The binder, a nanobody, covers a face of the Rhizobium Tfp pilus assembly protein FimT that is made mostly of strands, with a few loop residues at its rim. The surface runs from a low stretch of alanine and glycine, through a band of glutamine, leucine and tyrosine, to a pair of acidic side chains.

Target sequence: MSMKTLILSAAIVFASTAAFAGGNVSVTSQSGTGNMAATGQVGHGNFSGIGQVGKGNYAQSLQSGKNNISATAQFGKANQSYTNQAGKANLSATVQFGHSNYSETDQSGKGNMSVTVQH

Starting nanobody: QVQLVETGGGLVQAGGSLRLSCATSGFISSTDTVGWYRQAPGKERELVASIIPSGRAFYADSVKGRFTISRDNAKNTISLEMNSLKPDDTAVYYCNIFRPGYRWEENWGQGTQVTVSS

Predicted structure:
């Protein structure tokens, strides 16, 4: 099972439960040195997961609207990721391996899907 | 935390234009994302536009082609140019910055009212 499949599967499971109380869910896990992450959520039913392993990785996720799902995983050094979602039921998964990768994901509207893998 | 002061709102007829301005009390860092949000009565706050550090702007579908966000980090200012305004744009507009360690959800200004009459 690929890392993309694992991240998407986990995000889908949380989306199925994200209807609880109409709230937003943010999970951040950081291991290593100097990793930075920020999640901002307006609306309800949004899920954001950020996982960072290594040194100096930087991630931002900003979600607006309903039932948007964002998952970001960074493994290595100095990887940067920016995710913006506005609308309904947009799904984004970003996985970065190695060094100095840069990713921007912008989704507006309804039901958009993006999967990014960088080495 | 950063203090945020929004100005430039007002009453305007449909099809009109307004320019909103946001002054921040602290520095806007080159790694900050900045944005404009709005909240209509009885509705949830929603993102209108944002700029990530690369300078790339992101817009909600409802405002694309009509609104332009800009930032001036040296002046600690975030602006929103609003053209072709519609009654559905009626809301209180808020600016904010976004970075790791910033209590974004707890730190909003008073906002500025925009009312678009038909």
């Amino acid at each position: 099972m690929s890392m993309k499949t694992l991240i998407l599967s986990a995000a889908i499971v949380f989306a199925s439960t994200a209807a609880f109380a109409g709230g937003n869910v943010s999970v951040t896990s950081q291991s290593g040195t100097g990793n930075m992450a920020a999640t901002g959520q307006v609306g309800h039913g949004n899920f954001s997961g950020i996982g960072q392993v290594g040194k100096g990785n930087y991630a931002q996720s900003l979600q607006s609207g309903k039932n948007n799902i964002s998952a970001t995983a960074q493994f290595g050094k100095a990887n940067q990721s920016y995710t913006n979602q506005a609308g309904k039921a947009n799904l984004s998964a970003t996985v970065q391996f190695g060094h100095s990768n840069y990713s921007e994901t912008d989704q507006s509207g309804k039901g958009n899907m993006s999967v990014t893998v960088q080495h | 935390q950063v203090q945020l002061v929004e100005t430039g709102g007002g009453l305007v007829q449909a099809g009109g234009s307004l320019r909103l301005s946001c002054a921040t009390s602290g520095f806007i860092s080159s790694t900050d994302t900045v944005g404009w949000y709005r909240q209509a009565p009885g509705k949830e706050r929603e993102l209108v536009a944002s700029i990530i550090p690369s300078g790339r702007a992101f817009y909600a579908d409802s405002v694309k082609g009509r609104f332009t966000i800009s930032r001036d980090n040296a002046k600690n200012t975030i602006s929103l140019e609003m053209n072709s305004l519609k009654p559905d744009d009626t809301a209180v507009y808020y600016c904010n910055i976004f970075r790791p360690g910033y209590r974004w959800e707890e730190n909003w200004g008073q906002g500025t009212q925009v009312t678009v009459s038909s």

All structures and changes in binding described here are computed, and none is measured. Residues are numbered sequentially along each chain, not by an antibody scheme. Each trial makes substitutions in the template, the best nanobody so far, which is initially the starting sequence.

Trial 1, Tyr59→Leu + Pro100→Trp, is predicted to bind far worse. In the template, Pro100 of CDR3 lies against target Met36, Ala37, Ala38 and Tyr58, while Tyr59 of CDR2 only grazes target Ser108. The variant cannot be placed reliably. Tryptophan may be too bulky for the proline's site, but the two substitutions are not separated.

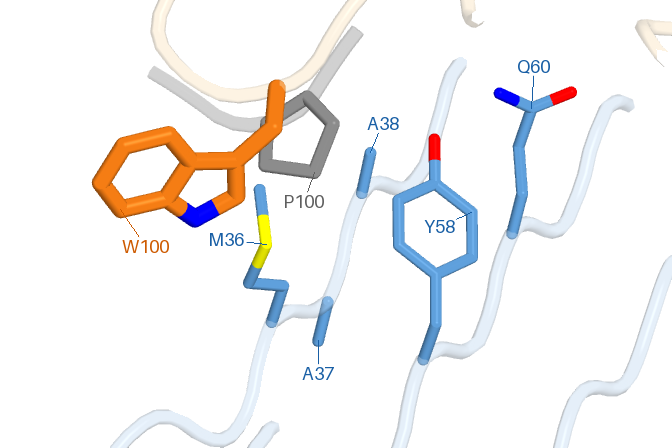
Pro100→Trp near target Met36, Ala38 and Tyr58, with the old side chain gray, the new one orange and target residues blue. Throughout, dashed lines are the polar contacts of just the one model drawn; the text goes by what most predictions agree on, which may be fewer bonds.

With Phe98→Tyr in trial 2, predicted affinity falls steeply. The CDR3 phenylalanine rests on target Ala38, Thr39, Gly40, Gln60 and Ser61, and the tyrosine variant has no dependable binding position. A ring lying this close to the strands probably leaves neither room nor a partner for an added hydroxyl.

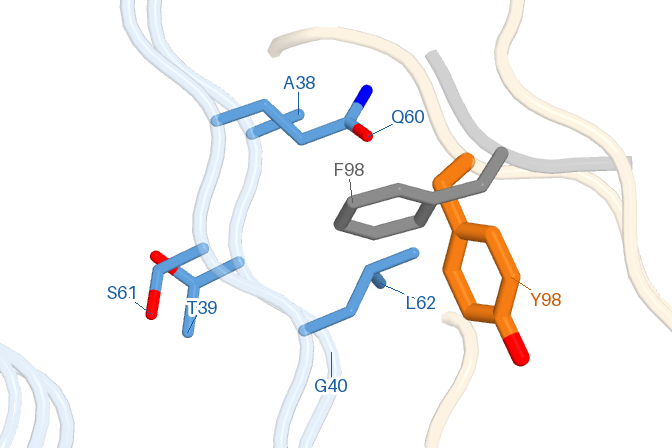
Phe98→Tyr beside target Ala38, Gly40 and Gln60.

Trial 3, Ile52→Arg + Ser54→Lys, ranks about level with the template, which stays. In CDR2, Arg52 keeps the isoleucine's packing against target Tyr82 and Glu104 and adds salt bridges to Glu104 and Asp106. Lys54 gives up the serine's hydrogen bond to target Glu104 and leans on Tyr102 instead. A gain at one position may be cancelling a loss at the other.

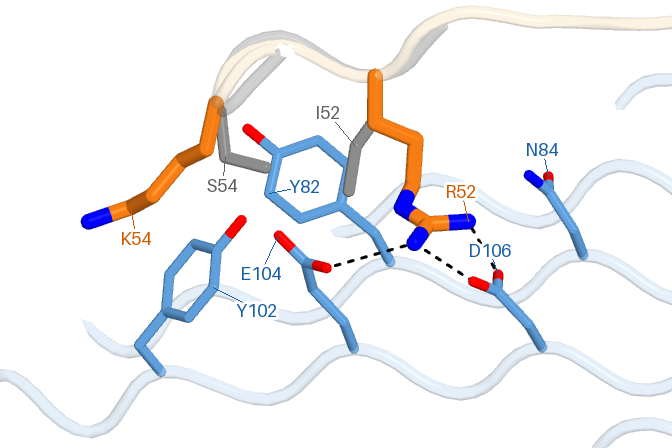
Ile52→Arg + Ser54→Lys with target Tyr82, Tyr102, Glu104 and Asp106.

Ser54→Pro + Tyr59→Met, in trial 4, ranks far lower. Proline removes the hydroxyl that bonds to target Glu104 and restricts the CDR2 backbone, while methionine replaces a tyrosine at the fringe of the interface. Either could matter, and there is no trustworthy model of the complex to decide between them.

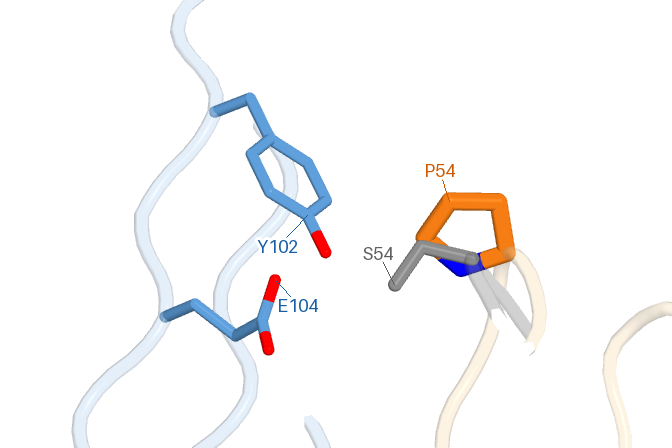
Ser54→Pro near target Tyr102 and Glu104.

In trial 5, Ser50→Gln, predicted affinity falls. The small CDR2 serine hardly reaches target Leu62 and Asn84, whereas glutamine packs against Asn84 and hydrogen-bonds to it. Although some packing appears elsewhere, framework Glu44, Leu47 and Lys64 lose contacts with target Gly43, Leu62 and Ser108, respectively. The longer side chain seems to win its bond by shifting how the nanobody sits.

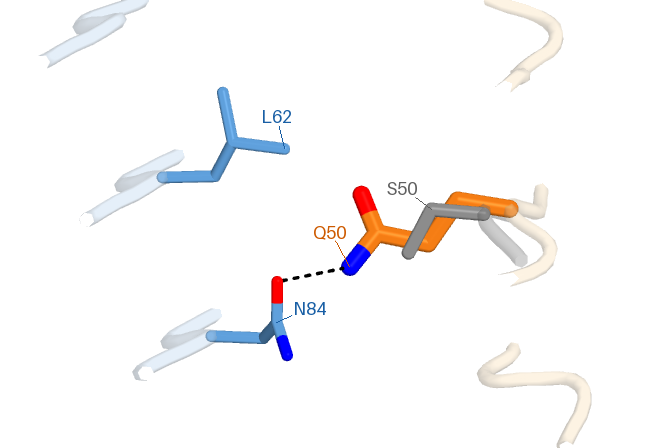
Ser50→Gln with target Leu62 and Asn84.

Trial 6 makes Phe98→Arg, and the variant is predicted to bind much worse. The ring that covers target Ala38 through Gly40 is gone, and no credible bound arrangement emerges. This patch offers no acidic partner, so burying a long, charged side chain there is likely to be costly.

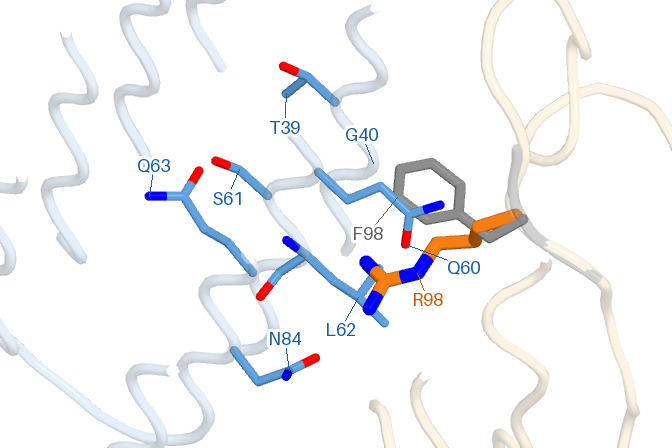
Phe98→Arg, overlaid on the template's pose, near target Gly40, Gln60 and Leu62.

Phe58→Ile in trial 7 ranks much lower. This CDR2 phenylalanine spans two target strands, covering Asn84, Gln85 and Ala86 on one and Asp106, Gln107 and Ser108 on the other. Isoleucine reaches only Asn84 and Asp106, and binder Asp61 and Lys64 also lose contacts with target Ser108. A compact, branched side chain apparently cannot replace a broad, flat ring here.

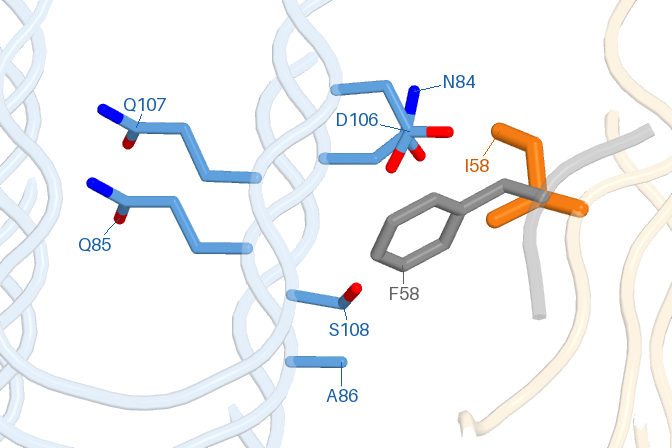
Phe58→Ile over target Asn84, Ala86, Asp106 and Ser108.

With Ile52→Lys in trial 8, predicted affinity rises. Lysine still packs against target Tyr82 and Glu104 and adds a salt bridge to Asp106. Elsewhere, binder Thr31 gains packing with target Tyr58, and binder Ser50 a hydrogen bond to target Asn84. Lysine's hydrocarbon stem plausibly does the isoleucine's job while its charged tip complements the acids. Unlike in trial 3, the charge arrives with Ser54 intact. This variant becomes the template.

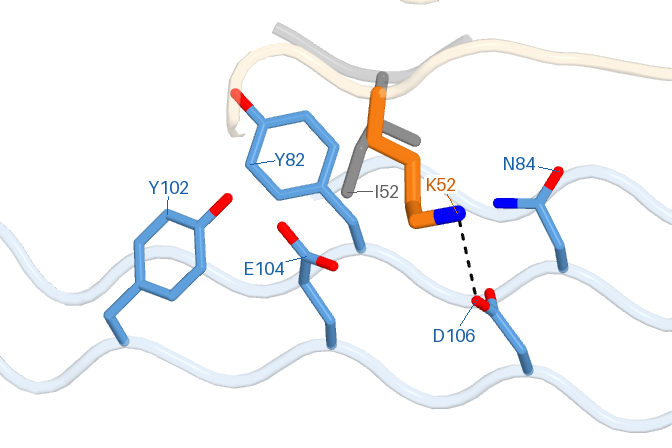
Ile52→Lys among target Tyr82, Glu104 and Asp106.

Trial 9, Arg99→Gly, is predicted to bind better. Both residues merely brush target Ala38, Tyr58 and Gln60, so their own contacts do not explain the result. Nearby, binder Thr31 gains a hydrogen bond to target Tyr58 and binder Phe98 reaches target Leu62, though binder Trp104 loses packing with target Gln41. Glycine may let CDR3 settle more comfortably. It joins Lys52 in the template.

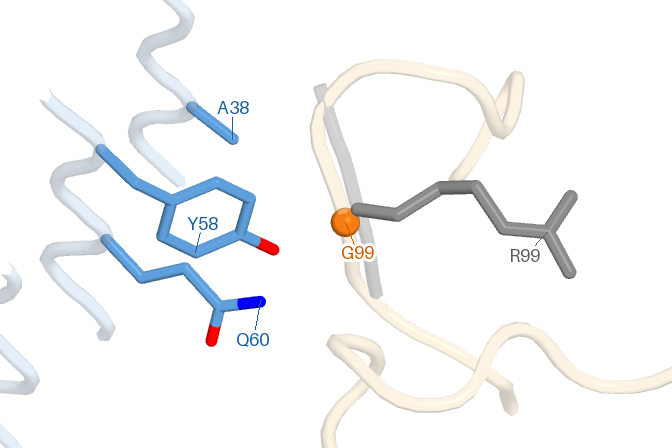
Arg99→Gly near target Ala38, Tyr58 and Gln60.

Thr33→Val, in trial 10, ranks lower. The CDR1 threonine hydrogen-bonds to target Gln60. Valine, similar in shape but without a hydroxyl, only packs against Gln60 and Tyr82, and binder Thr31 loses its recently gained bond to target Tyr58. Nonpolar contact appears to be a poor exchange for a polar partner to the glutamine's amide.

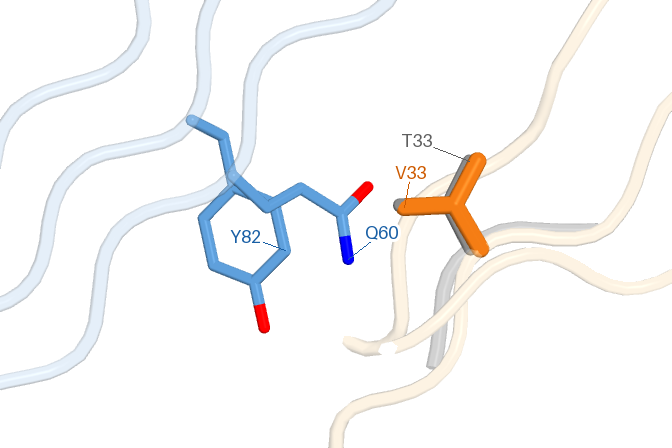
Thr33→Val beside target Gln60 and Tyr82.

Trial 11 pairs Thr33→Ser + Phe98→Val, and predicted affinity rises. Serine preserves the hydrogen bond to target Gln60. Valine covers less than the ring did, but retains packing with target Ala38 and Gln60 and a backbone bond to Gln60. Framework Tyr37 now meets target Val42 and Leu62, and framework Arg45 also meets Val42, while binder Thr31 and Ser50 lose hydrogen bonds. Smaller side chains may let the framework come closer, though neither substitution can be credited alone. Both enter the template.

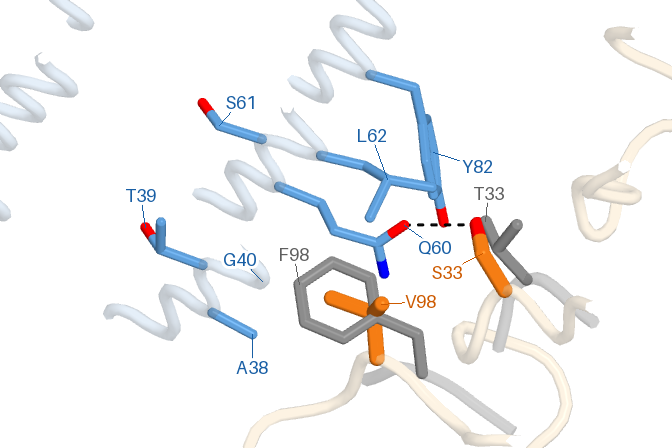
Thr33→Ser + Phe98→Val with target Ala38, Gln60, Leu62 and Tyr82.

Lys52→Pro + Phe58→Tyr in trial 12 is predicted to bind far worse. Neither new residue keeps a stable hold on the target. The lysine's salt bridges, which in this template reach both target Glu104 and Asp106, disappear along with the ring's broad packing. Lost charge, a distorted CDR2 or a poorly accommodated hydroxyl could each contribute.

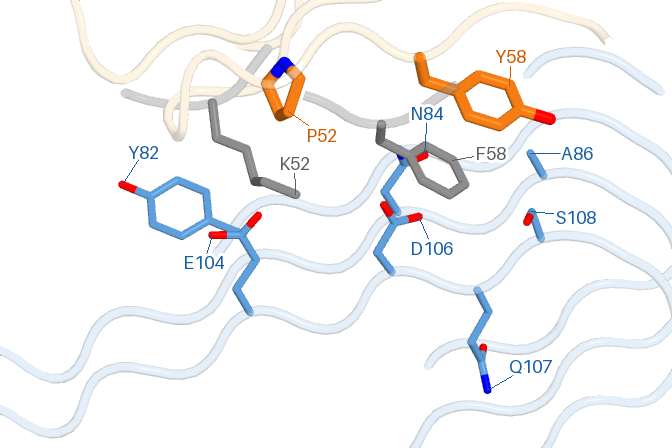
Lys52→Pro + Phe58→Tyr near target Tyr82, Asn84, Glu104 and Asp106.

In trial 13, Ser33→Val + Val98→Ile, predicted affinity falls sharply. Val33 again trades the hydrogen bond to target Gln60 for packing, while Ile98 keeps the valine's contacts and adds target Leu62. Binder Lys52 also loses its bridge to target Glu104, and binder Trp104 its bond to the backbone of target Gln41. Trial 10 makes Val33 the likelier culprit, although the combination may add to the cost.

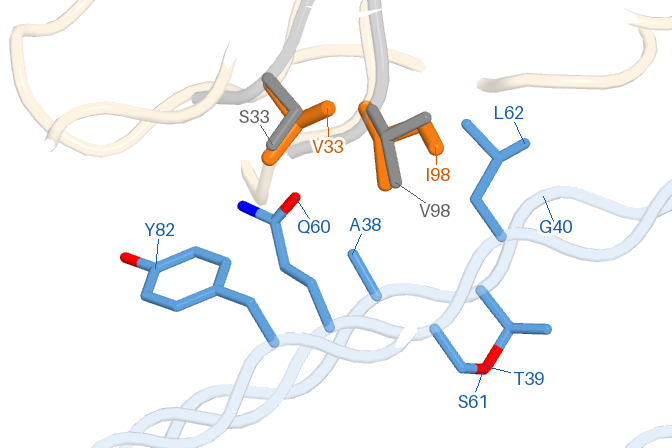
Ser33→Val + Val98→Ile with target Ala38, Gln60, Leu62 and Tyr82.

Ser50→Thr, in trial 14, leaves predicted affinity essentially unchanged. Threonine packs against target Leu62, which serine only skims, and other contacts hold. An extra methyl group seems to fit where the longer glutamine was disruptive, but the template keeps serine.

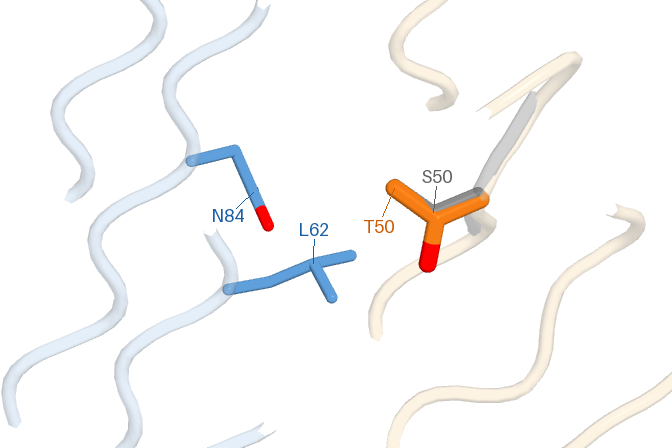
Ser50→Thr beside target Leu62 and Asn84.

Trial 15, Ser54→Gly + Ala57→Phe, ranks far lower. Glycine forfeits the hydrogen bond to target Glu104, and phenylalanine finds no lasting contact where the CDR2 alanine lightly touched target Asp106. Binder Lys52 and Phe58 also lose packing with target Tyr82 and Gln85, respectively. This suggests a wider disturbance of the loop, which either substitution could cause.

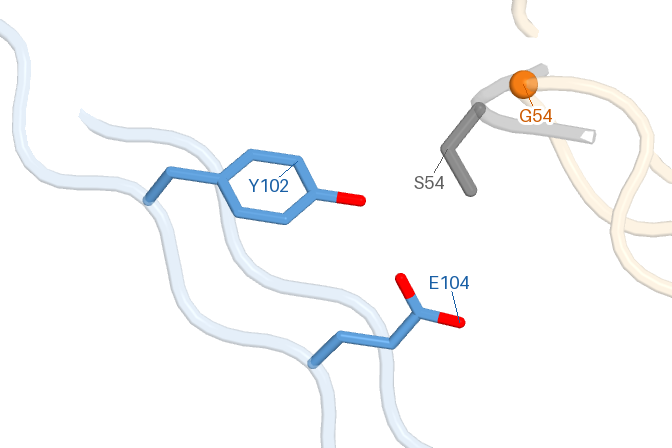
Ser54→Gly near target Tyr102 and Glu104.

With Val98→Ala in trial 16, the nanobody is predicted to bind worse. Alanine keeps the backbone bond to target Gln60 and touches Gln60 and Leu62, but no longer reaches Ala38. Framework Tyr37 and Leu47 come away from target Leu62, and binder Trp104 loses its bond to target Gln41. Alanine is probably too small to fill the site and support the surrounding packing.

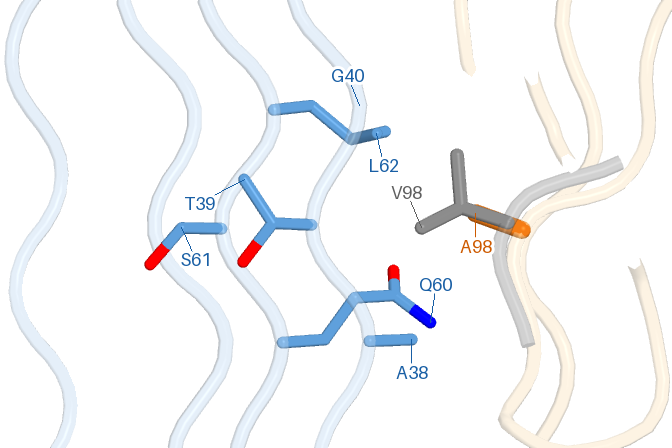
Val98→Ala over target Ala38, Gln60 and Leu62.

Tyr59→Arg + Val98→Ile, in trial 17, ranks about the same as the template and is not carried forward. Arg59 makes no persistent contact in place of the tyrosine's marginal one. Ile98 adds packing with target Gly40 and Leu62, while binder Trp104 loses Leu62. Unless the substitutions offset each other, isoleucine is tolerated, which strengthens the case against Val33 in trial 13.

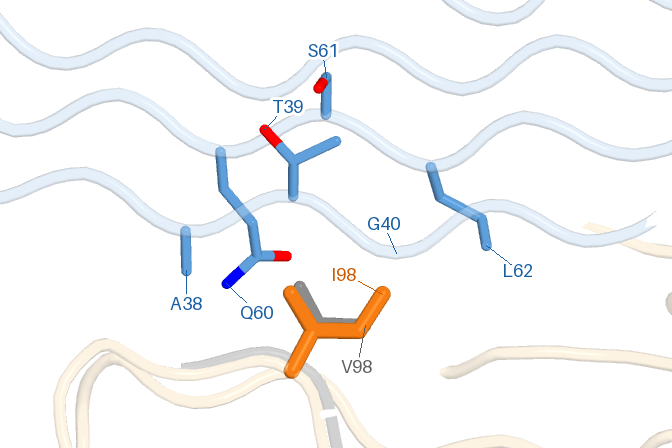
Val98→Ile beside target Ala38, Gly40, Gln60 and Leu62.

Trial 18 makes Trp104→Phe, and predicted affinity holds roughly steady. The CDR3 tryptophan lies on target Gly40, Gln41 and Leu62 and hydrogen-bonds to the Gln41 backbone. Phenylalanine cannot make that bond, but covers target Gly40, Gln41 and Val42, so aromatic packing may be the main requirement. Tryptophan stays in the template.

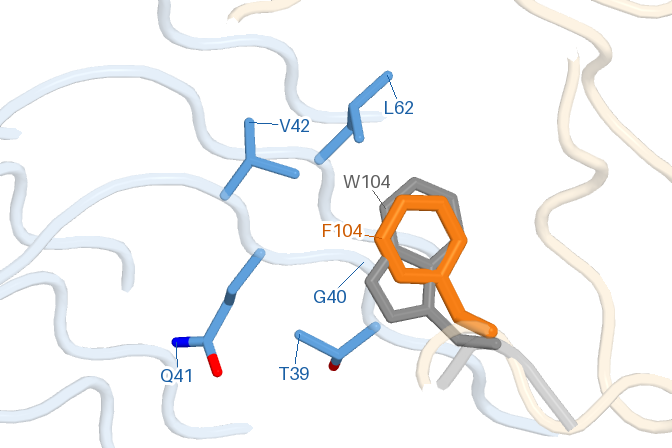
Trp104→Phe with target Gly40, Gln41, Val42 and Leu62.

Tyr59→Thr in trial 19 ranks lower. Tyrosine scarcely meets target Ser108 and threonine has no consistent contact, so direct interactions explain little. The neighboring binder Phe58 loses its packing with target Gln85, hinting that a short, branched residue at 59 supports the ring less well than tyrosine, or perhaps arginine, does.

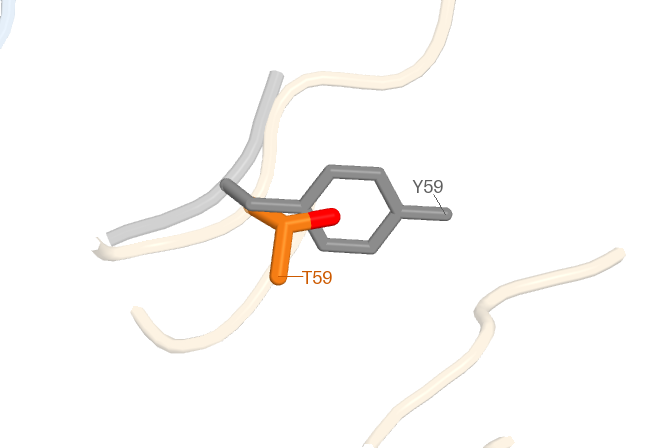
Tyr59→Thr, with no target residue close enough to be drawn.

The best design overall is the template from trial 11, carrying Thr33→Ser + Ile52→Lys + Phe98→Val + Arg99→Gly. It is predicted to bind far better than the starting nanobody, and its interface is modelled with confidence.

Final nanobody: QVQLVETGGGLVQAGGSLRLSCATSGFISSTDSVGWYRQAPGKERELVASIKPSGRAFYADSVKGRFTISRDNAKNTISLEMNSLKPDDTAVYYCNIVGPGYRWEENWGQGTQVTVSS

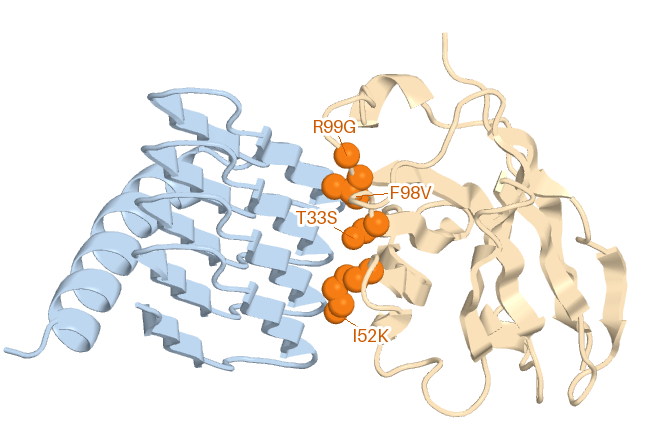
The whole final complex, with the target pale blue, the binder pale orange and side chains that differ from the start as orange spheres.

At the target's acidic pair, Glu104 and Asp106, the predictions favor a CDR2 with lysine at 52, supported by Arg56 and the small hydrogen-bonding Ser54. Every replacement of that serine comes with another substitution, and none of those variants ranks higher. Beside this cluster they favor phenylalanine at binder position 58, spread across the target strands bearing Asn84 and Asp106, with tyrosine retained at 59 and a small serine or threonine at 50.

Around target Gln60 and Ala38, the predictions favor a hydroxyl at binder position 33, a medium-sized hydrophobic residue such as valine or isoleucine at 98, glycine at 99 and the original proline at 100. An aromatic ring at binder position 104, together with framework Tyr37, Arg45 and Leu47, covers the target's Gly40, Val42 and Leu62. The single substitutions predicted to weaken binding, and so to avoid, are valine at 33, glutamine at 50, isoleucine at 58, threonine at 59, and tyrosine, arginine or alanine at 98. Proline at 52 or 54 and tryptophan at 100 also warrant caution, though the evidence against them comes only from paired substitutions.